# Tuning an antibody Fv against a fungal DRBM protein

The target is a DRBM domain-containing protein from Agaricomycetes.

Target sequence: MSQPSGYKMELNNYLQIRFRSTASLSWVYERVGPDHALQWTAIAYINNIEYGRGTNSQKGAAAEIAAYQTLVALSTSTS

Starting Fv, numbered sequentially along each chain: VH: EVQLVESGGGLVKPGGSLKLSCAASGFTFSDYWMSWVRQTPEKRLEWVAMIKQDGSEKYYPDSVKGRFTISRDNAKNTLYLQMSSLRSEDTAMYYCARNKEPLGFDYWGQGTLVTVSS VL: DIQMTQSPASQSASLGESVTITCLASQTVFMFLAWYQQKPGKSPQLLIYAKDLLEDGVPSRFSGSGSGTKFSFKISSLQAEDFVSYYCQQHLNNRATFGGGTKLEIK

Backbone model:
């Protein structure tokens, strides 16, 4: 049984509550590999500093990996 | 001021059914996810249902899944909990709660008592 | 479901002292942890959300810290009204789990 992945949503929710905006968050997506085996790398930036990245054959799943890493980084920061 | 007022609690026998209501005021009800949270006689808190703003998504813990149904009527500013197949362990004070999107429950009603006993 | 283990179950302290209450999560909840106060005969009241942000109107003697799986709640300079019950709660993926609670009693 797979768990639903909602880390991009949780990241947006946290930024909205903490900062009343998601404007500090930006995303970069890169396609890598040949056409028949394309991979996506998603990179999340907070104020232009990389906080997370993920790679997956599905663009959305790559973003979820990056969002998870971003949440880990934000959760360990001093408030 | 935000107010949440629960009603519909009472005494029921095991296997019985009960429908709780929560009247909401002082805020735009349709803008918020809403929840039901219960407190047992041992003072343990347990979340039992959660519903999205438009009613399209509903969530339950395994302990009540299949027996409890949360619903809402945004035109009447009212939240509901339909409980069926009630068990003695469902005895609790039932609170209506507003979700602080989505980081906790910022307003709670006074509660309505449900007692399940032979 | 994510299990929340709250300790201690009860704690005695004197006025003016500080106390710390701990919650352990069975898996990471990131920063998505809240703390509640419950006075006898009343519903719970939100004190802290997102691990360390105070709800409006909550005195600064209350604070929260931690991340991931381990979280702490501290009351500094205890006042008479603080000797009540406290609960932690995680709220990840549209689900919620509460700790077992801590009753704070005056010595």
């Amino acid at each position: 049984m797979s768990q639903p992945s909602g880390y991009k949503m949780e990241l947006n929710n946290y930024l909205q509550i903490r900062f009343r905006s998601t404007a500090s968050l930006s995303w970069v997506y890169e396609r890598v590999g040949p056409d028949h085996a394309l991979q996506w790398t998603a990179i999340a930036y907070i104020n232009n500093i990389e906080y997370g990245r993920g790679t997956n054959s599905q663009k959305g799943a790559a973003a979820e990996i990056a969002a998870y890493q971003t949440l880990v980084a934000l959760s360990t920061s001093t408030s | 001021e935000v107010q949440l007022v629960e009603s519909g609690g009472g005494l029921v026998k095991p296997g019985g059914s009960l429908k709780l209501s929560c009247a909401a005021s002082g805020f735009t009800f349709s803008d918020y996810w809403m929840s039901w949270v219960r407190q047992t006689p041992e003072k343990r808190l347990e979340w039992v249902a959660m519903i999205k703003q438009d009613g399209s998504e509903k969530y339950y813990p395994d302990s009540v899944k299949g027996r409890f149904t949360i619903s809402r009527d945004n035109a009447k500013n009212t939240l509901y909990l339909q409980m069926s197949s009630l068990r003695s362990e469902d005895t609790a004070m039932y609170y209506c709660a507003r979700n602080k999107e989505p980081l906790g429950f910022d307003y709670w009603g006074q509660g309505t008592l449900v007692t399940v006993s032979s | 479901d994510i299990q929340m283990t709250q300790s201690p179950a009860s704690q005695s302290a004197s006025l003016g002292e500080s106390v710390t209450i701990t919650c352990l999560a069975s898996q990471t909840v990131f920063m998505f942890l809240a703390w509640y106060q419950q006075k006898p005969g009343k519903s719970p009241q939100l004190l802290i959300y997102a691990k360390d942000l105070l709800e409006d109107g909550v005195p600064s003697r209350f604070s929260g810290s931690g991340s991931g799986t381990k979280f702490s709640f501290k009351i500094s300079s205890l006042q008479a009204e603080d000797f009540v019950s406290y609960y932690c709660q995680q709220h990840l993926n549209n689900r919620a789990t509460f700790g077992g609670g801590t009753k704070l009693e005056i010595k």

All structures and effects described here come from computation, not experiment.

## Round 1: Light-chain M31F

Light-chain M31F is expected to weaken binding. In the parent, Met31 of CDR-L1 lies among the target's helical residues Tyr14, Leu71, Leu74 and Ser75. The mutant cannot be placed reliably, so we can only infer that a rigid ring fits this parent less well than flexible methionine. The parent stays unless a mutant improves on it.

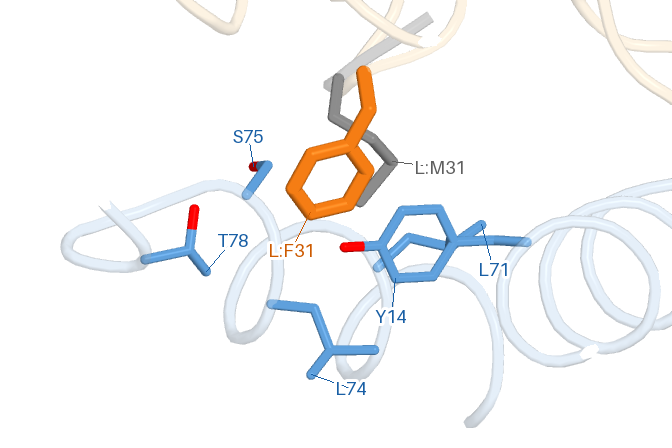
Light-chain M31F near target Tyr14, Leu71, Leu74 and Ser75, with the old side chain gray, the new one orange and target residues blue. Each close-up shows one of several predicted models, with close polar atoms joined by dashes; the discussion ignores those that don't recur across predictions.

## Round 2: Light-chain F32I

With light-chain F32I introduced, predicted affinity falls. Phe32 in CDR-L1 rests against target Glu10, Tyr14 and Leu71. No dependable binding mode emerges for the mutant, but a shorter, branched side chain probably cannot span those residues.

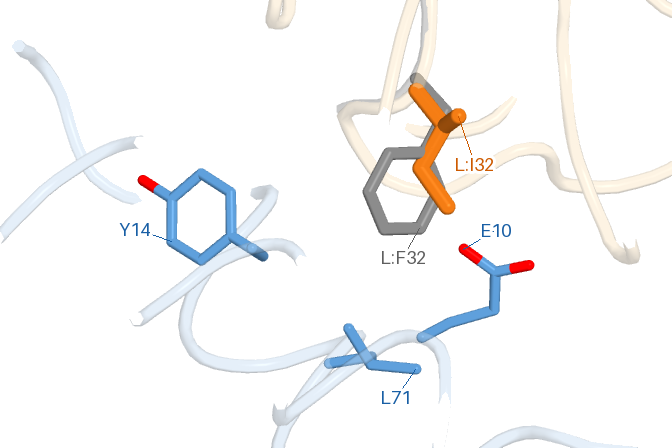
Light-chain F32I beside target Glu10, Tyr14 and Leu71.

## Round 3: Light-chain F32L

Next comes light-chain F32L, which is predicted to bind far more weakly than the parent. Its placement is also uncertain. Leucine and isoleucine are both hydrophobic, which suggests that this site needs the size or flat face of the ring as well.

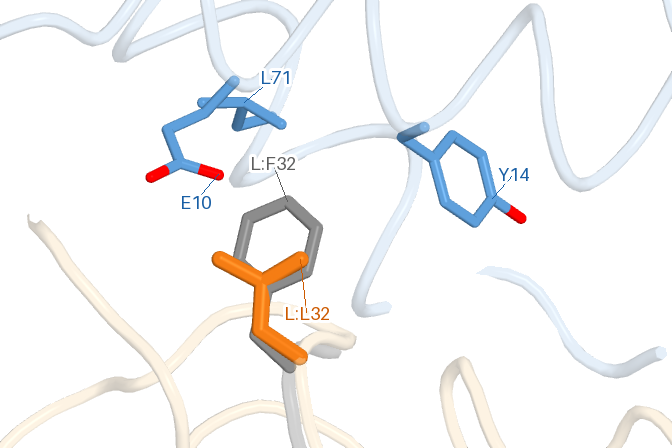
Light-chain F32L beside target Glu10, Tyr14 and Leu71.

## Round 4: Heavy-chain L103V and light-chain Y49E

Heavy-chain L103V with light-chain Y49E is expected to weaken binding. Leu103 in CDR-H3 and Tyr49 in the light-chain framework both contact target Ile17. Shrinking one and charging the other may leave that hydrophobic residue poorly covered, but the mutant's geometry is unresolved and neither mutation can be singled out.

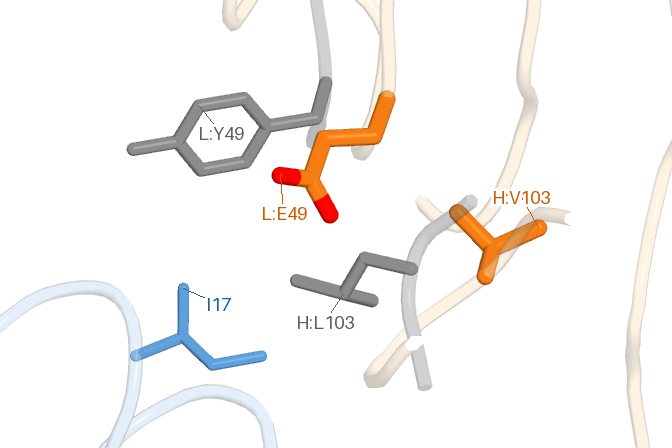
Heavy-chain L103V and light-chain Y49E around target Ile17.

## Round 5: Light-chain Y49R

With light-chain Y49R in place, computed affinity drops, and the complex has no trustworthy model. Like glutamate, arginine brings a charge to where tyrosine met target Ile17, and either sign plausibly suits that nonpolar neighbor poorly.

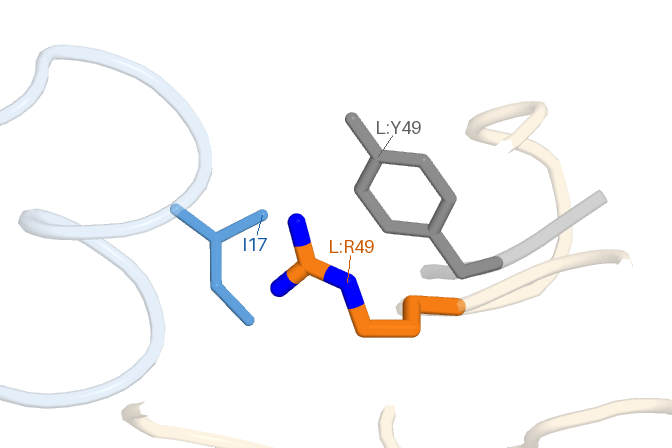
Light-chain Y49R next to target Ile17.

## Round 6: Light-chain F30Y

The light-chain F30Y mutant is predicted to bind far more weakly than the parent. Phe30 in CDR-L1 nestles among target Tyr7, Tyr68, Leu71 and Val72. The mutant's orientation is uncertain, but its added hydroxyl may crowd this hydrophobic patch or be buried without a hydrogen-bond partner.

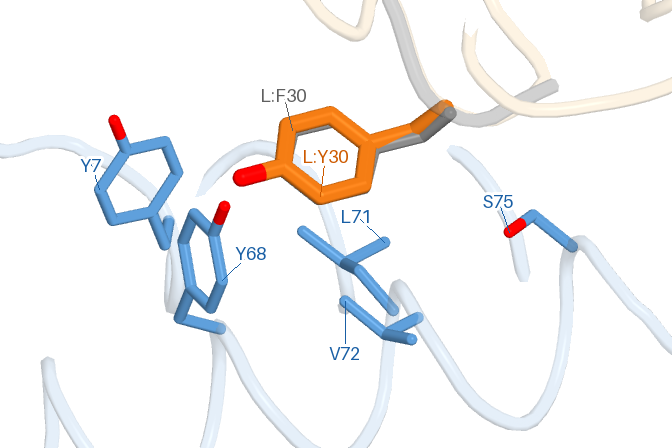
Light-chain F30Y, overlaid on the parent's pose, with target Tyr7, Tyr68, Leu71 and Val72.

## Round 7: Heavy-chain L103F and light-chain N93L

Together, heavy-chain L103F and light-chain N93L are expected to improve binding. Heavy-chain Phe103 keeps the contact with target Ile17 and also reaches Tyr14. Leu93 in CDR-L3 retains a backbone hydrogen bond to target Glu10 while adding contacts with Gly6 and Tyr7. Both extend nonpolar packing, so either could contribute. The double mutant becomes the parent.

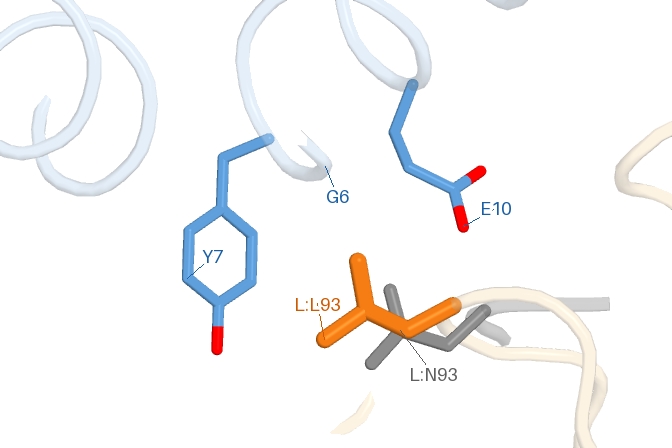
Light-chain N93L with target Gly6, Tyr7 and Glu10.

## Round 8: Light-chain L53I and L92V

With light-chain L53I and L92V introduced, modelled affinity falls. Leu53 in CDR-L2 leans on target Arg18, whereas Ile53 finds no lasting partner. In CDR-L3, Leu92 only grazes target Glu10, and Val92 only grazes Tyr7 and Glu10. The lost arginine contact is a plausible cause, though the two effects are not separated.

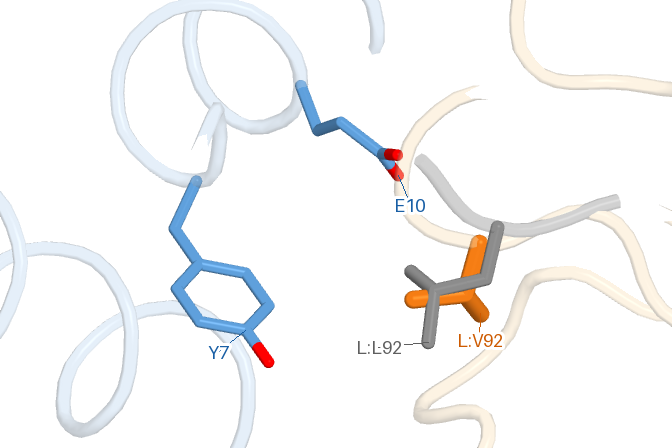
Light-chain L92V near target Tyr7 and Glu10.

## Round 9: Heavy-chain P102D

Heavy-chain P102D gives a binder predicted to hold the target more strongly than the parent does. Pro102 in CDR-H3 simply touches target Asn13; aspartate adds a hydrogen bond to it and also contacts target Glu10, despite their like charges.

Elsewhere, heavy-chain Phe103 reaches target Asn13, light-chain Tyr49 regains target Ile17, and light-chain Lys51 hydrogen-bonds to the backbone of target Ser75. These gains apparently outweigh the repulsion, and P102D is carried forward.

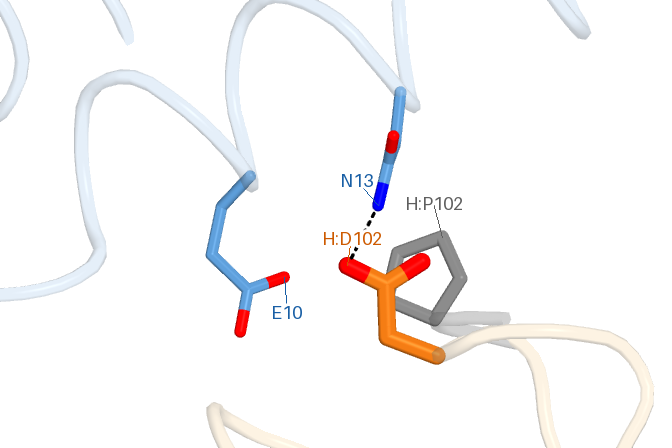
Heavy-chain P102D beside target Glu10 and Asn13.

## Round 10: Light-chain T28L and D52Y

Light-chain T28L with D52Y is expected to weaken binding greatly. Thr28 in CDR-L1 merely brushes target Tyr68, while Asp52 in CDR-L2 forms a salt bridge with target Arg18 in this parent. Removing that charge pair is a likely cost, but the paired mutations and an unreliable mutant structure leave the cause open.

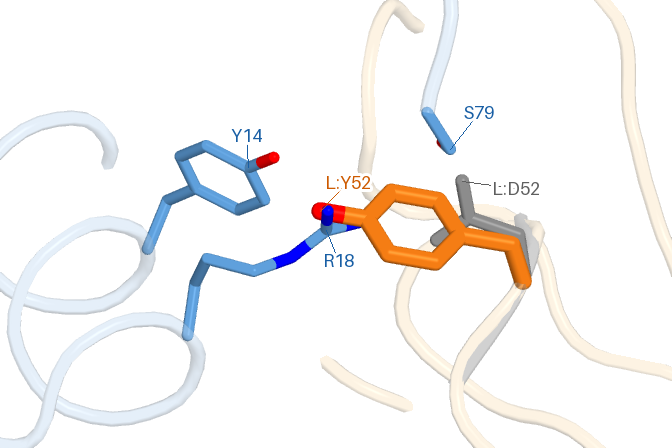
Light-chain D52Y, overlaid on the parent's pose, with target Tyr14, Arg18 and Ser79.

## Round 11: Heavy-chain D102E and light-chain L92F

With heavy-chain D102E and light-chain L92F, predicted affinity declines. Heavy-chain Glu102 still hydrogen-bonds to target Asn13 but no longer lies against Glu10. Light-chain Phe92 meets target Tyr7, where leucine had a faint contact with Glu10. Either larger side chain could be the poorer fit.

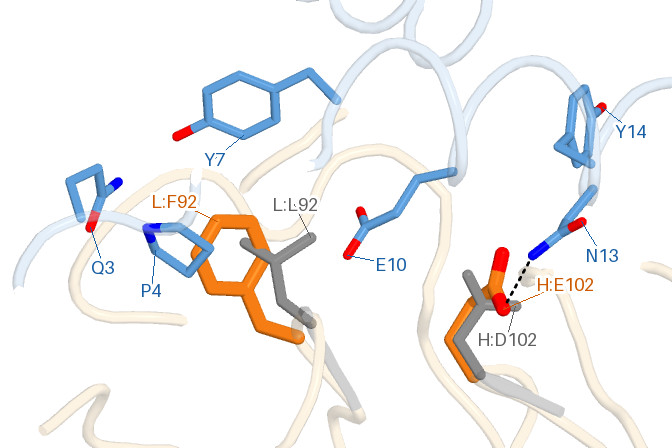
Heavy-chain D102E and light-chain L92F with target Tyr7, Glu10, Asn13 and Tyr14.

## Round 12: Light-chain K51H

The light-chain K51H mutant is predicted to bind more strongly than the parent, and replaces it. His51 in CDR-L2 gives up lysine's hydrogen bond to the target's Ser75 backbone and only skims target Tyr14, Arg18 and Thr78.

Light-chain framework Ser67 now rests on target Ser75 and bonds to its backbone. Light-chain Leu92 settles against target Glu10, while light-chain Met31 loses target Leu71. The benefit may therefore be indirect, arising from how neighboring residues sit.

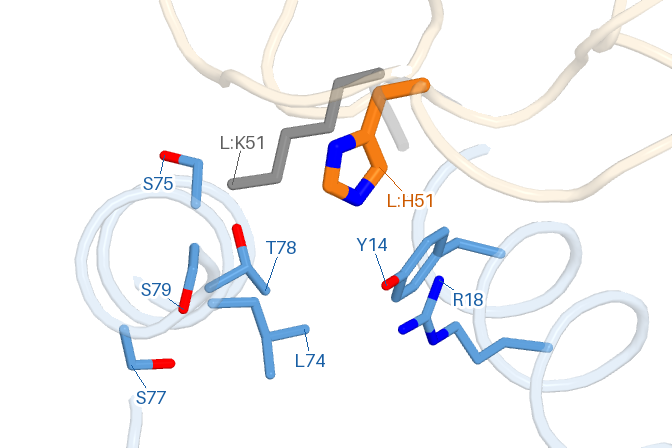
Light-chain K51H near target Tyr14, Arg18, Ser75 and Thr78.

## Round 13: Light-chain M31F

On this parent, light-chain M31F is expected to leave binding about as it is. Phenylalanine contacts target Tyr14, Leu74 and Ser75 just as methionine does, although light-chain Phe32 loses target Leu71. Methionine stays. The contrast with round 1 shows that a mutation's predicted effect can depend on the surrounding sequence.

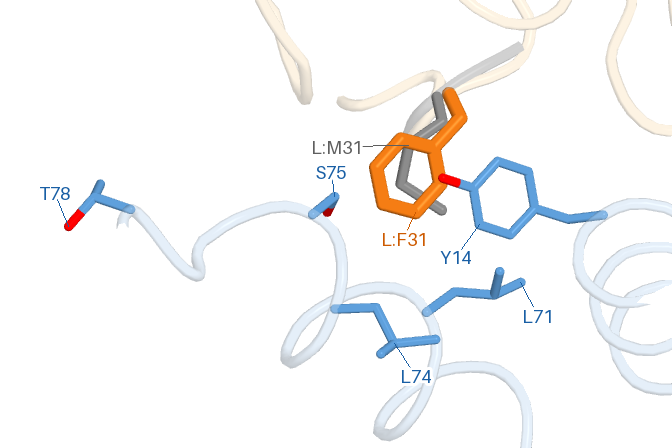
Light-chain M31F among target Tyr14, Leu71, Leu74 and Ser75.

## Round 14: Light-chain L92F

With light-chain L92F introduced alone, computed affinity falls. The ring keeps target Glu10 and adds Tyr7, but light-chain Phe30 loses that tyrosine and picks up target Ser75. The two phenylalanines may compete for the same surface, so that a new contact displaces a more useful one.

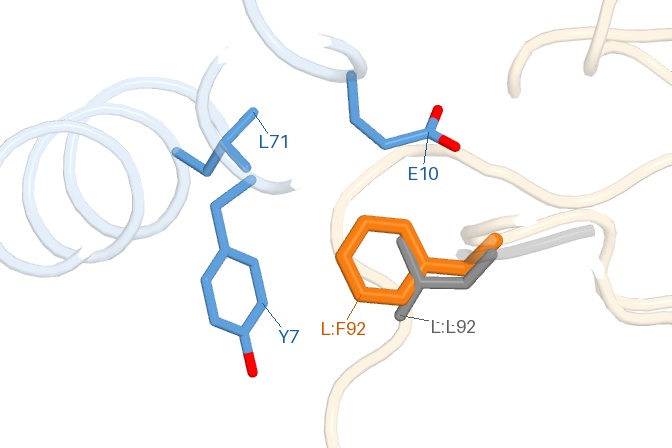
Light-chain L92F with target Tyr7, Glu10 and Leu71.

## Round 15: Light-chain R95K

The light-chain R95K mutant is predicted to bind about as strongly as the parent. Neither side chain at this CDR-L3 position makes persistent contact with the target, and the charge is conserved, which fits the neutral result. Arginine is retained.

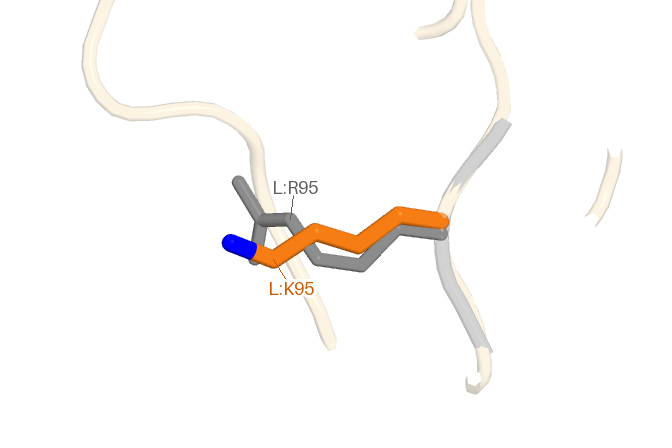
Light-chain R95K, with no target residue close enough to draw.

## Round 16: Light-chain L93N

The light-chain reversion L93N is expected to weaken binding. Leu93 lies against target Gly6, Tyr7 and Glu10. Asparagine keeps the backbone bond to target Glu10 and even hydrogen-bonds to Tyr7, but its packing is limited to that tyrosine. This isolates one mutation from round 7 and suggests that leucine's broader coverage is worth more than the extra polar bond.

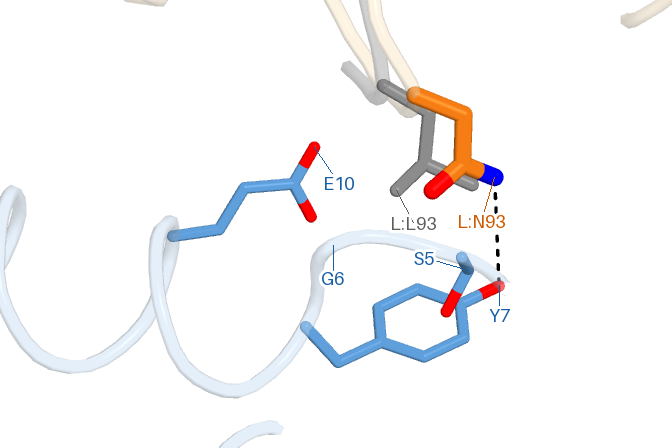
Light-chain L93N beside target Ser5, Gly6, Tyr7 and Glu10.

## Round 17: Light-chain N94S

With light-chain N94S, predicted affinity holds roughly steady. Asn94 in CDR-L3 has only marginal contact with target Ser5 and Glu10, while serine hydrogen-bonds to the backbone of target Pro4. Near the end of the target chain, such a bond may do little more than replace one to water. The parent is kept.

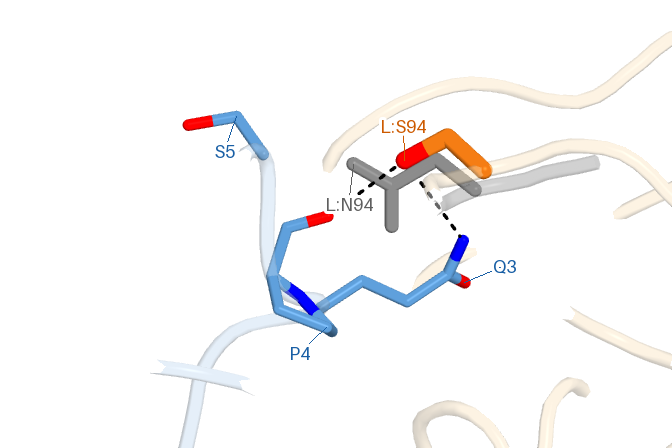
Light-chain N94S near target Gln3, Pro4 and Ser5.

## The resulting design

The best design carries heavy-chain P102D and L103F with light-chain K51H and N93L. It is predicted to bind far better than the starting Fv, and its interface is modelled with confidence.

Final sequence: VH: EVQLVESGGGLVKPGGSLKLSCAASGFTFSDYWMSWVRQTPEKRLEWVAMIKQDGSEKYYPDSVKGRFTISRDNAKNTLYLQMSSLRSEDTAMYYCARNKEDFGFDYWGQGTLVTVSS VL: DIQMTQSPASQSASLGESVTITCLASQTVFMFLAWYQQKPGKSPQLLIYAHDLLEDGVPSRFSGSGSGTKFSFKISSLQAEDFVSYYCQQHLLNRATFGGGTKLEIK

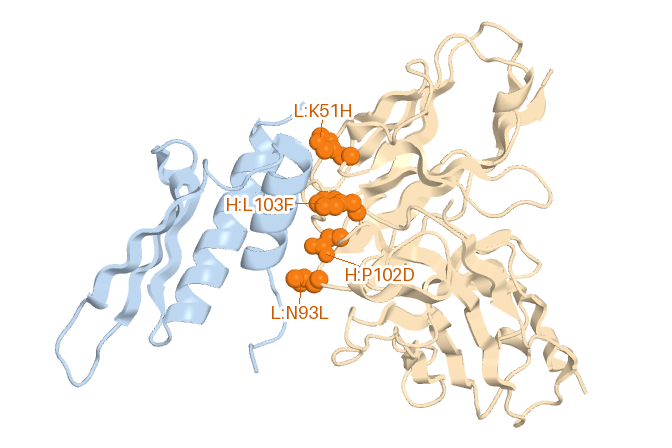
The whole final complex, with the target pale blue, the binder pale orange and side chains that differ from the start as orange spheres.

## What this target wants from a binder

The predictions favor hydrophobic coverage of the target's helices. Light-chain position 30 prefers phenylalanine against target Tyr7, Tyr68, Leu71 and Val72, as does position 32 against target Glu10, Tyr14 and Leu71. Between them, light-chain Met31 is matched by phenylalanine only in the later background. Aromatic light-chain Tyr49 and heavy-chain Phe103 cover target Ile17, although L103F is never tested alone. Leucine suits light-chain positions 92 and 93, near target Glu10.

The favored polar contacts run from heavy-chain Asp102 to target Asn13, from light-chain Asp52 to target Arg18, and from light-chain Ser67 to the target's Ser75 backbone, the last appearing with histidine at light-chain position 51.

On the light chain, the predictions argue against a hydroxyl on the ring at 30, leucine or isoleucine at 32, a charge at 49, a bulky ring at 92 and asparagine at 93. Paired mutations suggest, less firmly, leaving light-chain Asp52 and Leu53 in place around target Arg18.